Minibinder design against a Bacteroidota glycine zipper family protein

The site on this glycine zipper family protein from Bacteroidota poses a problem of mixed chemistry. Its helices display alanines and larger hydrophobic side chains, interspersed with serines and charged residues, mostly arginine and lysine. A binder has to cover the nonpolar surface while leaving the polar groups with either a partner or access to water.

Target sequence: MKTLKDALNYFESLKAKTTNQSEIRVCDQFIYILSALKAREFSHVEMQSIEAELERLNLESNPNNRKRGLKKALNQFEKYLKDTFSLTPKGYYIRMGISAGAAFGVVAGILMGGHFERSLGISFGVAFGMLAGMLVGRYMDAQAKTQGRVL

The starting design is a 93-residue minibinder: SSPPSPSRFKSYKKQSKKSIREIKEKGRKSEIAQDFFENMLKDDDDNPDLNDTINHVAAAVGDDDDEGEKETLKILNNTLLIFFSFVDFLDSL

Folding the sequences together gives this model.
């Protein structure tokens, strides 16, 4: 897979061959990202870096679990784009915020659970943690969008 | 504690999506809340918001036995009720 165009052709073809809805969704996400990259102006060096990362993705998956291999490759590519170019898909920071909020909320819920039933304490902690994370994430997504960093 | 087994994870996810659908049907038709319902009810295995929440709760509780499994499901259901009730409240402001 040498170019963005080659990668787009690969995912269009794979999408046409598969009947698995989860594989179709991953292919659609890749097509969305690659099309967005194609529409952007990158230097020759930057484009070489992107295409090298596409080659590093092991897109020939184990036949027993191709869906899992494609999802892993998608996550790796999205992380690469964020780390290298500060480019993120829509809603990236909201998702990160909710996840981080849930994790902190679990901890806070355990620590504060002495007043109520343990399960209720954790329930409140996680719910409010997710809410706080959502609000912070909405702010960060809005900032990324105004800075032109959303794919 | 450790992440839940694949079969328990699927069970938690199925029950959580059922709970989300029930909350959506009983709740107000807030535009903002509808976006969050639709995002969490996506019909694919790659729903990071819900998956991560399930994993954090299951790990904290320790779902090694039936009592841990029941507690995990209780916490997930209550969490979803509280979260979406508050999202709906914020949208009404």
């Amino acid at each position: 897979m040498k170019t963005l165009k080659d990668a787009l052709n690969y995912f269009e073809s794979l999408k046409a061959k598969t009947t698995n809805q989860s594989e179709i969704r991953v292919c659609d996400q890749f097509i969305y990202i690659l099309s967005a990259l194609k529409a952007r102006e990158f230097s020759h060096v930057e484009m070489q870096s992107i295409e090298a990362e596409l080659e590093r993705l092991n897109l020939e998956s184990n036949p027993n679990n191709r869906k899992r291999g494609l999802k892993k490759a998608l996550n790796q590519f999205e992380k690469y784009l964020k780390d290298t170019f500060s480019l993120t898909p829509k809603g990236y920071y909201i998702r990160m915020g909710i996840s981080a909020g849930a994790a902190f909320g679990v901890v806070a819920g355990i620590l504060m659970g002495g007043h109520f039933e343990r399960s209720l304490g954790i329930s409140f902690g996680v719910a409010f943690g997710m809410l706080a994370g959502m609000l912070v994430g909405r702010y960060m997504d809005a900032q990324a969008k105004t800075q032109g960093r959303v794919l | 504690s450790s992440p839940p087994s694949p079969s328990r994870f699927k069970s938690y996810k199925k029950q959580s999506k059922k709970s989300i659908r029930e909350i959506k049907e009983k709740g107000r038709k807030s535009e903002i809340a509808q976006d969050f319902f639709e995002n969490m009810l996506k019909d694919d295995d790659d729903n990071p918001d819900l998956n991560d929440t399930i994993n954090h709760v299951a790990a904290a509780v320790g779902d090694d036995d039936d009592e841990g499994e029941k507690e995990t499901l209780k916490i997930l259901n209550n969490t979803l009720l509280i979260f979406f009730s508050f999202v709906d409240f914020l949208d009404s402001l």

Every structure and outcome described here is a computational prediction, not a measurement. Each trial mutates the current lead, meaning the best design so far, and is compared with it.

Trial 1. Modelling places D52->S with T79->F far below the current lead. In the starting design, binder D52 on helix 3 hydrogen bonds to target S99, while binder T79 on helix 4 hydrogen bonds to the backbone of target S123 and rests against V126 and A127. The variant has no reliably predicted position on the target. An aromatic ring may crowd the site, and serine may fall short of target S99, but the two effects cannot be separated. Neither mutation is kept.

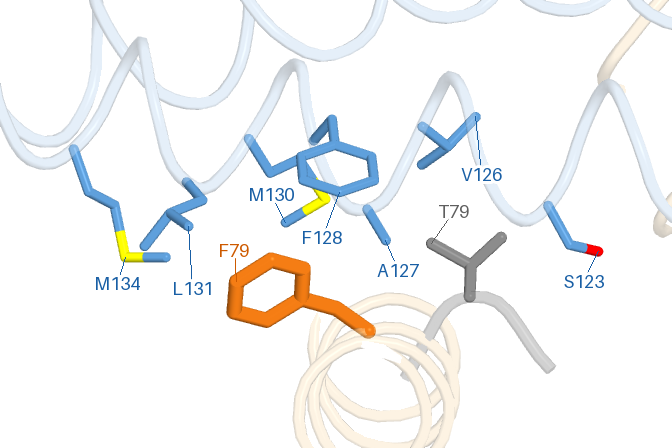
Binder T79->F near target S123, V126 and A127, with the old side chain in gray, the new one in orange and target residues in blue. The close-ups each come from a single predicted structure, whose polar contacts are dashed; some don't hold up in repeat predictions, and the text doesn't count them.

Trial 2. With I75->L in place, the target is predicted to be engaged far worse than by the current lead. Binder I75, on helix 4, lies against target S119 and I122, and the leucine variant yields no trustworthy complex. The two side chains are isomers, so shape is the likely issue, perhaps isoleucine's branch next to the backbone. I75 stays.

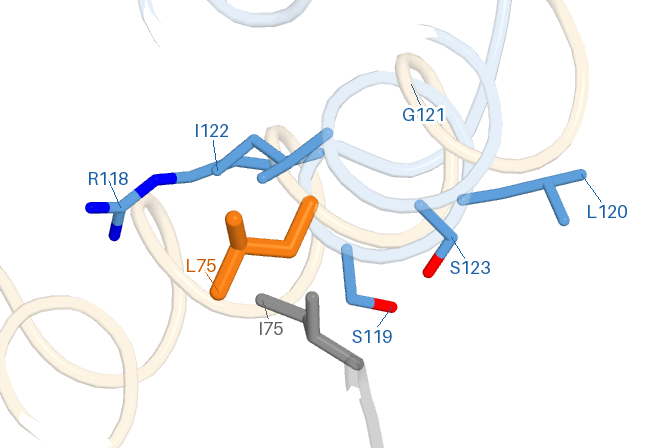
Binder I75->L, overlaid on the earlier design's pose, near target S119, I122 and S123.

Trial 3. The computed verdict on K74->N is essentially unchanged binding. Binder K74, on helix 4, forms a salt bridge with target E117, whereas asparagine only grazes target S119 and S123. The ion pair apparently adds little, as is common when water competes for both charges. The current lead keeps K74.

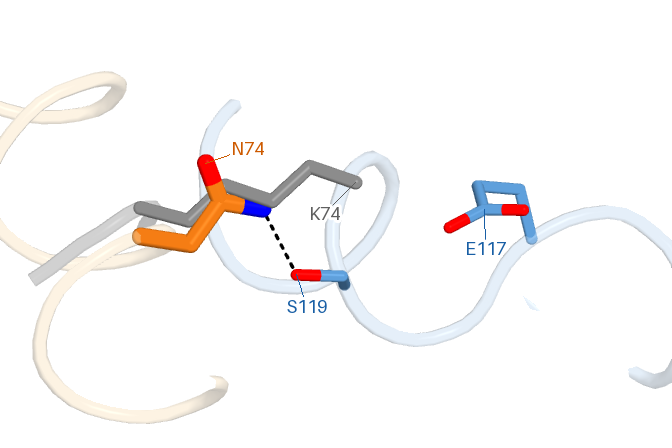
Binder K74->N with target E117 and S119.

Trial 4. Following F83->E, the modelled complex shows severely impaired binding. Binder F83, on helix 4, covers target M130 and L131, and with glutamate there the binder cannot be placed with confidence. The mutation probably both removes hydrophobic contact and sets a charge against side chains that cannot compensate for its lost water. F83 is retained.

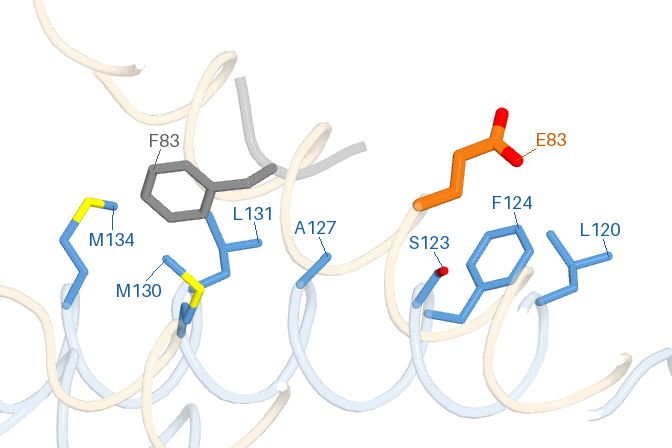
Binder F83->E, overlaid on the earlier design's pose, near target A127, M130, L131 and M134.

Trial 5. When the binder takes on F86->L, the predicted result is an improvement in binding. At this helix 4 position, phenylalanine and leucine both contact target F128 and L131, so the contacts alone do not explain the gain. A smaller, more flexible hydrophobic side chain may settle against them more easily. The L86 variant becomes the current lead.

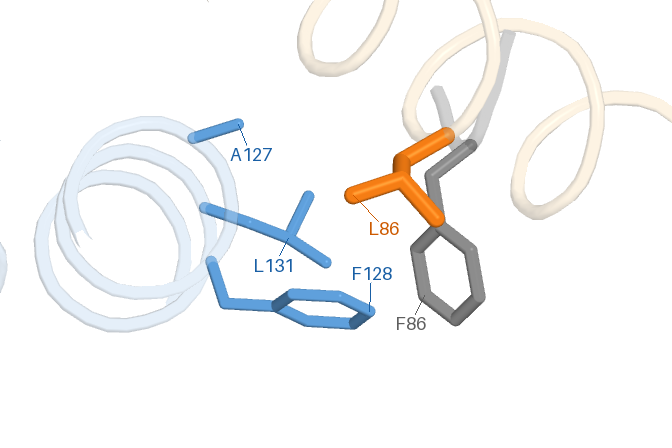
Binder F86->L with target A127, F128 and L131.

Trial 6. For the L86->Y variant, computed binding shows a large loss relative to the current lead. Binder L86 sits against target F128 and L131, while tyrosine leaves the arrangement of the complex uncertain. Phenylalanine is accommodated here in the starting design, so the ring alone is an unlikely cause. The hydroxyl probably adds length and polarity where neither fits. L86 remains.

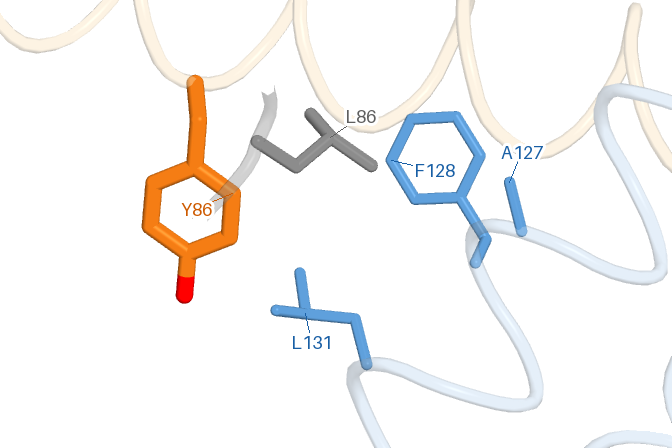
Binder L86->Y, overlaid on the earlier design's pose, with target A127, F128 and L131.

Trial 7. Prediction puts D44->E about level with the current lead. Binder D44, in the loop between helices 2 and 3, only brushes target R25, and the longer glutamate finds no consistent partner. Binder D46, however, gains contact and a salt bridge with that arginine, which suggests that the loop's acids can stand in for one another. The mutation is not carried forward.

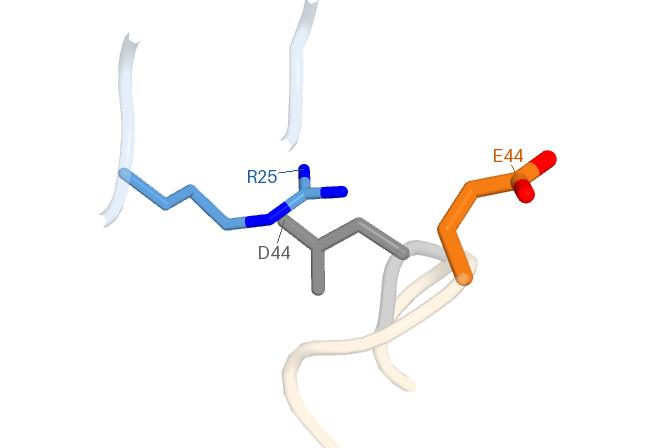
Binder D44->E beside target R25, with the old binder overlaid on the new pose.

Trial 8. With D49->P in place, the modelled binder engages the target far better than the current lead does. Both residues, early in helix 3, contact target R95 and I98. Elsewhere, binder E31 gains a salt bridge with target R138, and binder I32 and D35 reach target L135 and I94, respectively. Binder F36 leaves target I94 and I98, and binder E71 loses its salt bridge with target R118. Proline may stiffen the start of the helix and suit the nonpolar target I98 better than a carboxylate does. P49 joins L86 in the current lead.

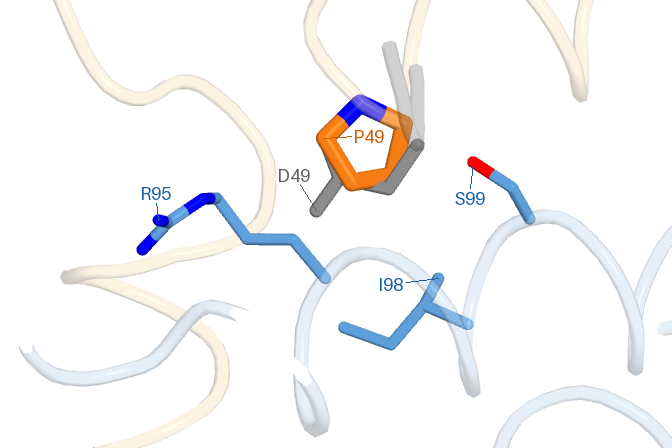
Binder D49->P with target R95, I98 and S99.

Trial 9. The predicted verdict on A60->M is greatly reduced binding. Binder A60, on helix 3, makes a backbone hydrogen bond to target R118, and the methionine variant has no dependable binding geometry. Such a bond needs no particular side chain, so a plausible cause is too little room for methionine. A60 is kept.

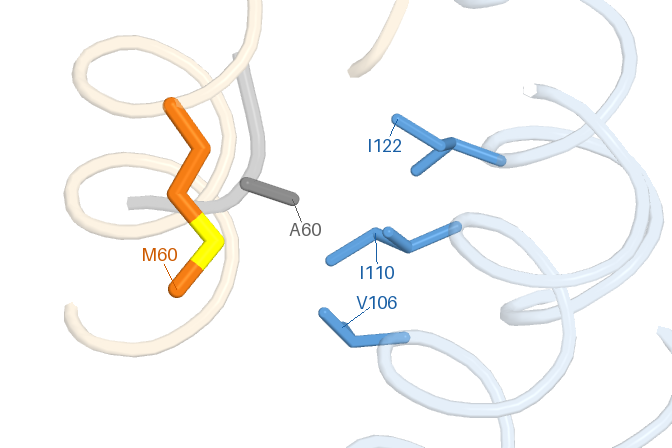
Binder A60->M with target V106, I110 and I122.

Trial 10. Following N39->I and I82->V, the computed complex shows improved binding. On helix 2, binder N39 touches target I94 and R95 and hydrogen bonds to the arginine; isoleucine gives up that bond, keeps both contacts and adds target I98. On helix 4, binder I82 meets target S123, F124 and A127, and valine retains the last two. Binder I75 gains a backbone hydrogen bond to target S123, binder D35 loses a salt bridge with target R138, and binder K42 is no longer close to the like charge of target R95. Wider hydrophobic coverage and less repulsion may contribute, though neither mutation can be credited alone. Both enter the current lead.

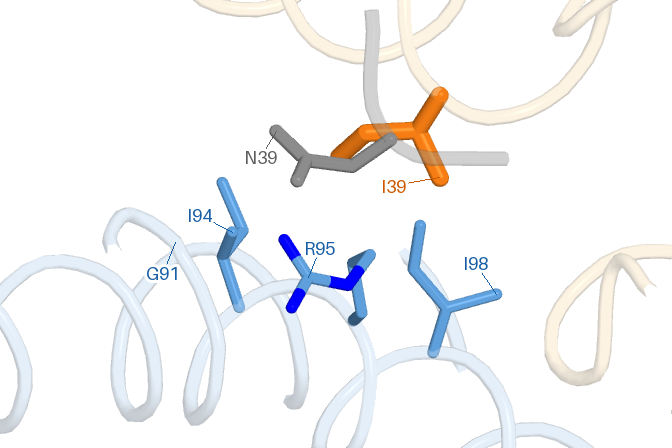
Binder N39->I with target G91, I94, R95 and I98.

Trial 11. Were the binder to take on F36->I and D43->G, the expected result would be weaker binding. Binder F36, on helix 2, lies against target M130 and M134, whereas isoleucine meets I98 and M134. In the loop, binder D43 has a backbone hydrogen bond to target R25, which glycine hardly reaches. Binder T79 gains a hydrogen bond to the target S123 backbone and binder L90 meets target L135, but binder D35 loses target I94, and binder I39 and M40 both lose target I98. Disturbed packing along helix 2 or a looser loop could be responsible. Both mutations are dropped.

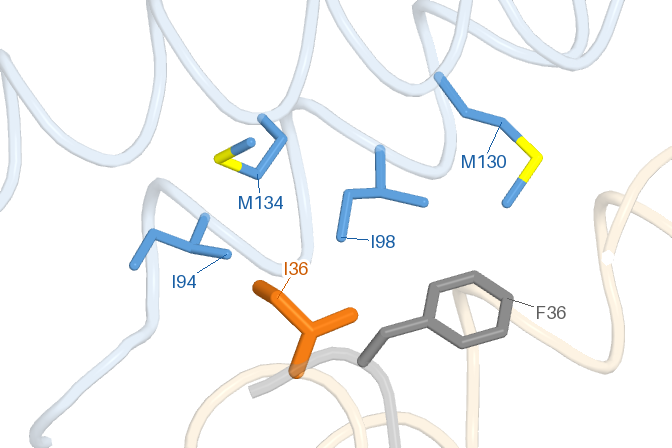
Binder F36->I with target I94, I98, M130 and M134.

Trial 12. For the E31->D variant, predicted binding is roughly at parity with the current lead. Either acid at this helix 2 position makes only glancing contact with target R138, so shortening the side chain seems to put little at stake. E31 stays.

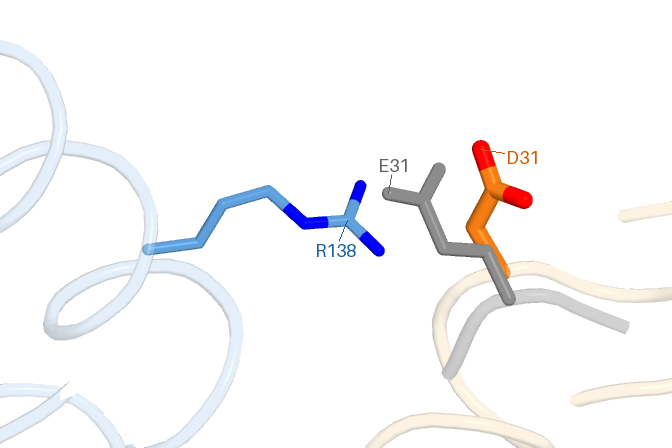
Binder E31->D beside target R138.

Trial 13. Computation ranks E71->I with T79->R far below the current lead. On helix 4, binder E71 hydrogen bonds to target S119, and binder T79 fits against target V126 and A127. No credible complex emerges for the variant. Isoleucine's side chain cannot make the hydrogen bond, and arginine brings bulk and charge to a nonpolar patch, so either could account for the loss. Neither is adopted.

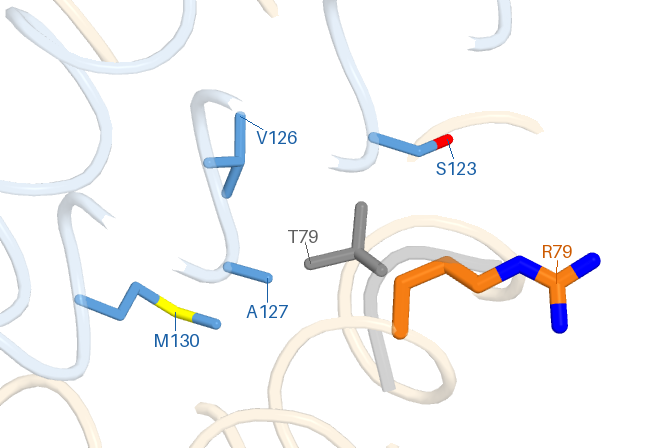
Binder T79->R, overlaid on the earlier design's pose, with target S123, V126, A127 and M130.

Trial 14. With N78->S in place, the target is expected to be engaged about as well as by the current lead. Both side chains, on helix 4, only skim target S123, which suggests a peripheral position. The backbone hydrogen bond between binder I75 and that serine disappears at no evident cost. The current lead retains N78.

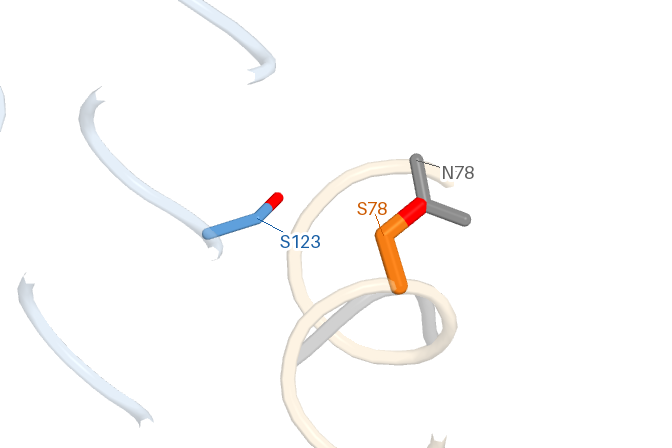
Binder N78->S beside target S123.

Trial 15. The modelled verdict on T79->S is little or no change in binding. Binder T79 contacts target V126 and A127; serine keeps V126 and hydrogen bonds to the backbone of target S123, while binder I75 loses its backbone hydrogen bond to that residue. These exchanges may roughly cancel, with either small hydroxyl side chain fitting the space. T79 is kept.

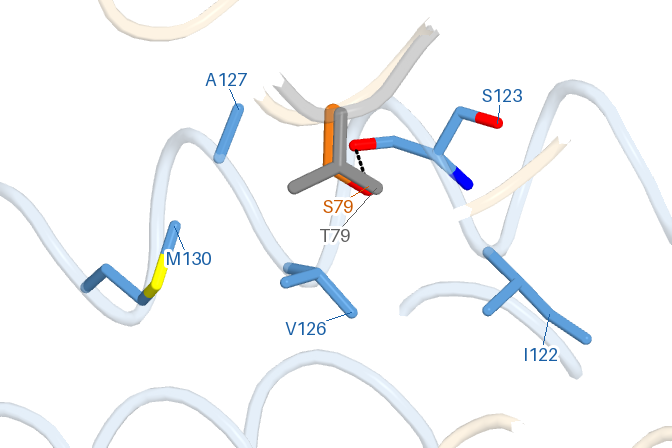
Binder T79->S near target S123, V126 and A127.

Trial 16. Following T79->L and L86->W, the predicted complex shows greatly impaired binding. In the current lead, binder T79 rests on target V126 and A127, and binder L86 on target A127, F128 and L131. The variant's placement is too uncertain to assign contacts. Both mutations enlarge the same face of helix 4, so crowding is a reasonable inference, although their shares are unknown. Neither is carried forward.

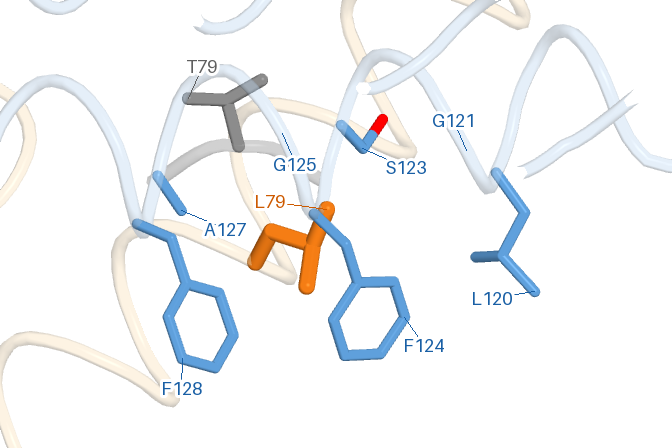
Binder T79->L, overlaid on the earlier design's pose, near target S123, F124, A127 and F128.

Trial 17. Were the binder to adopt D43->A, the computed result would be no appreciable change in binding. The backbone hydrogen bond between binder D43 and target R25 gives way to a faint contact. Neither that bond nor this loop charge appears essential. D43 remains.

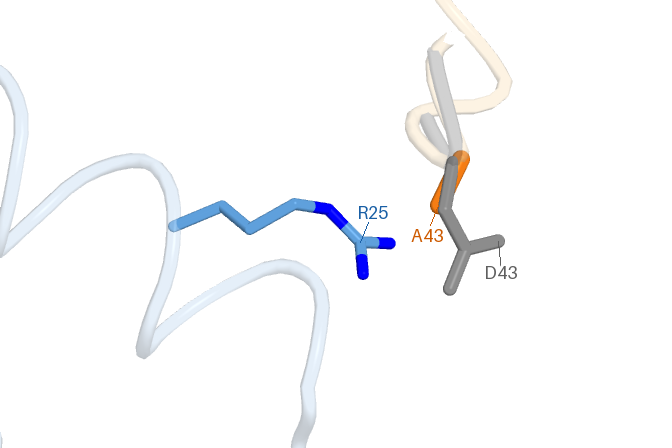
Binder D43->A beside target R25.

Trial 18. For the H56->Q variant, modelled binding is about on a par with the current lead. Binder H56, on helix 3, lies over target A102 and A103, while glutamine contacts only A103. The ring seems dispensable when a polar side chain of similar reach takes its place. The current lead keeps H56.

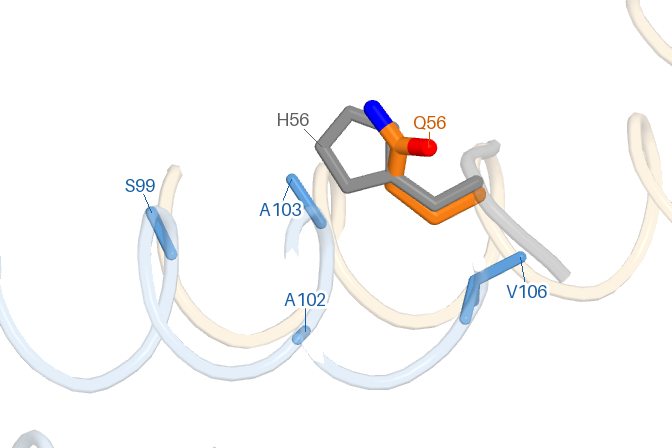
Binder H56->Q with target S99, A102, A103 and V106.

The best design overall is the one from trial 10. It carries N39->I, D49->P, I82->V and F86->L, is predicted to bind far better than the starting design, and has a confidently modelled interface.

Final sequence: SSPPSPSRFKSYKKQSKKSIREIKEKGRKSEIAQDFFEIMLKDDDDNPPLNDTINHVAAAVGDDDDEGEKETLKILNNTLLVFFSLVDFLDSL

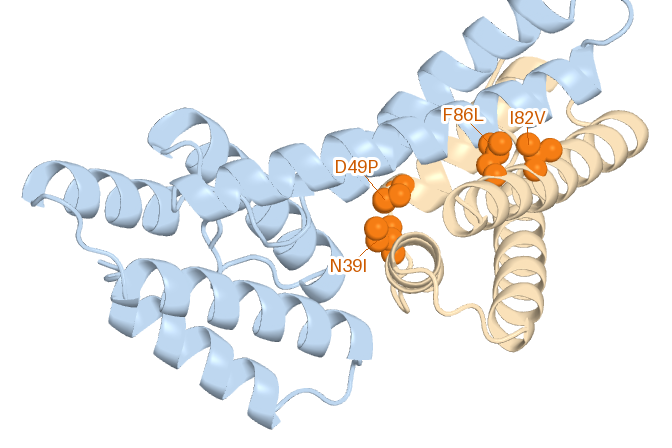
The whole final complex, with the target in pale blue, the binder in pale orange and side chains that differ from the start as orange spheres.

The predictions favor a closely fitted, mostly hydrophobic face on binder helix 4, laid along the target from S119 to M134. On that face they prefer isoleucine to leucine at 75, a small threonine or serine at 79, and the hydrophobic phenylalanine at 83. At 86, leucine ranks above phenylalanine and far above tyrosine.

On binder helix 3, they favor proline at 49 against target R95 and I98, and a small alanine at 60. Histidine and glutamine both serve at 56, and binder D52 supplies a hydrogen bond to target S99 whose value is not tested alone. On helix 2, binder F36 covers target M130 and M134, and binder I39 covers target I94, R95 and I98. Binder I39 and V82 are supported only as a pair.

The polar binder positions 31, 43, 44, 74 and 78 tolerate the replacements tried, with little predicted effect. What the predictions disfavor is a negative charge at 83, added bulk at 60 or 86, and altered branching at 75. Large residues at 79 are also suspect, though each appears only alongside another mutation.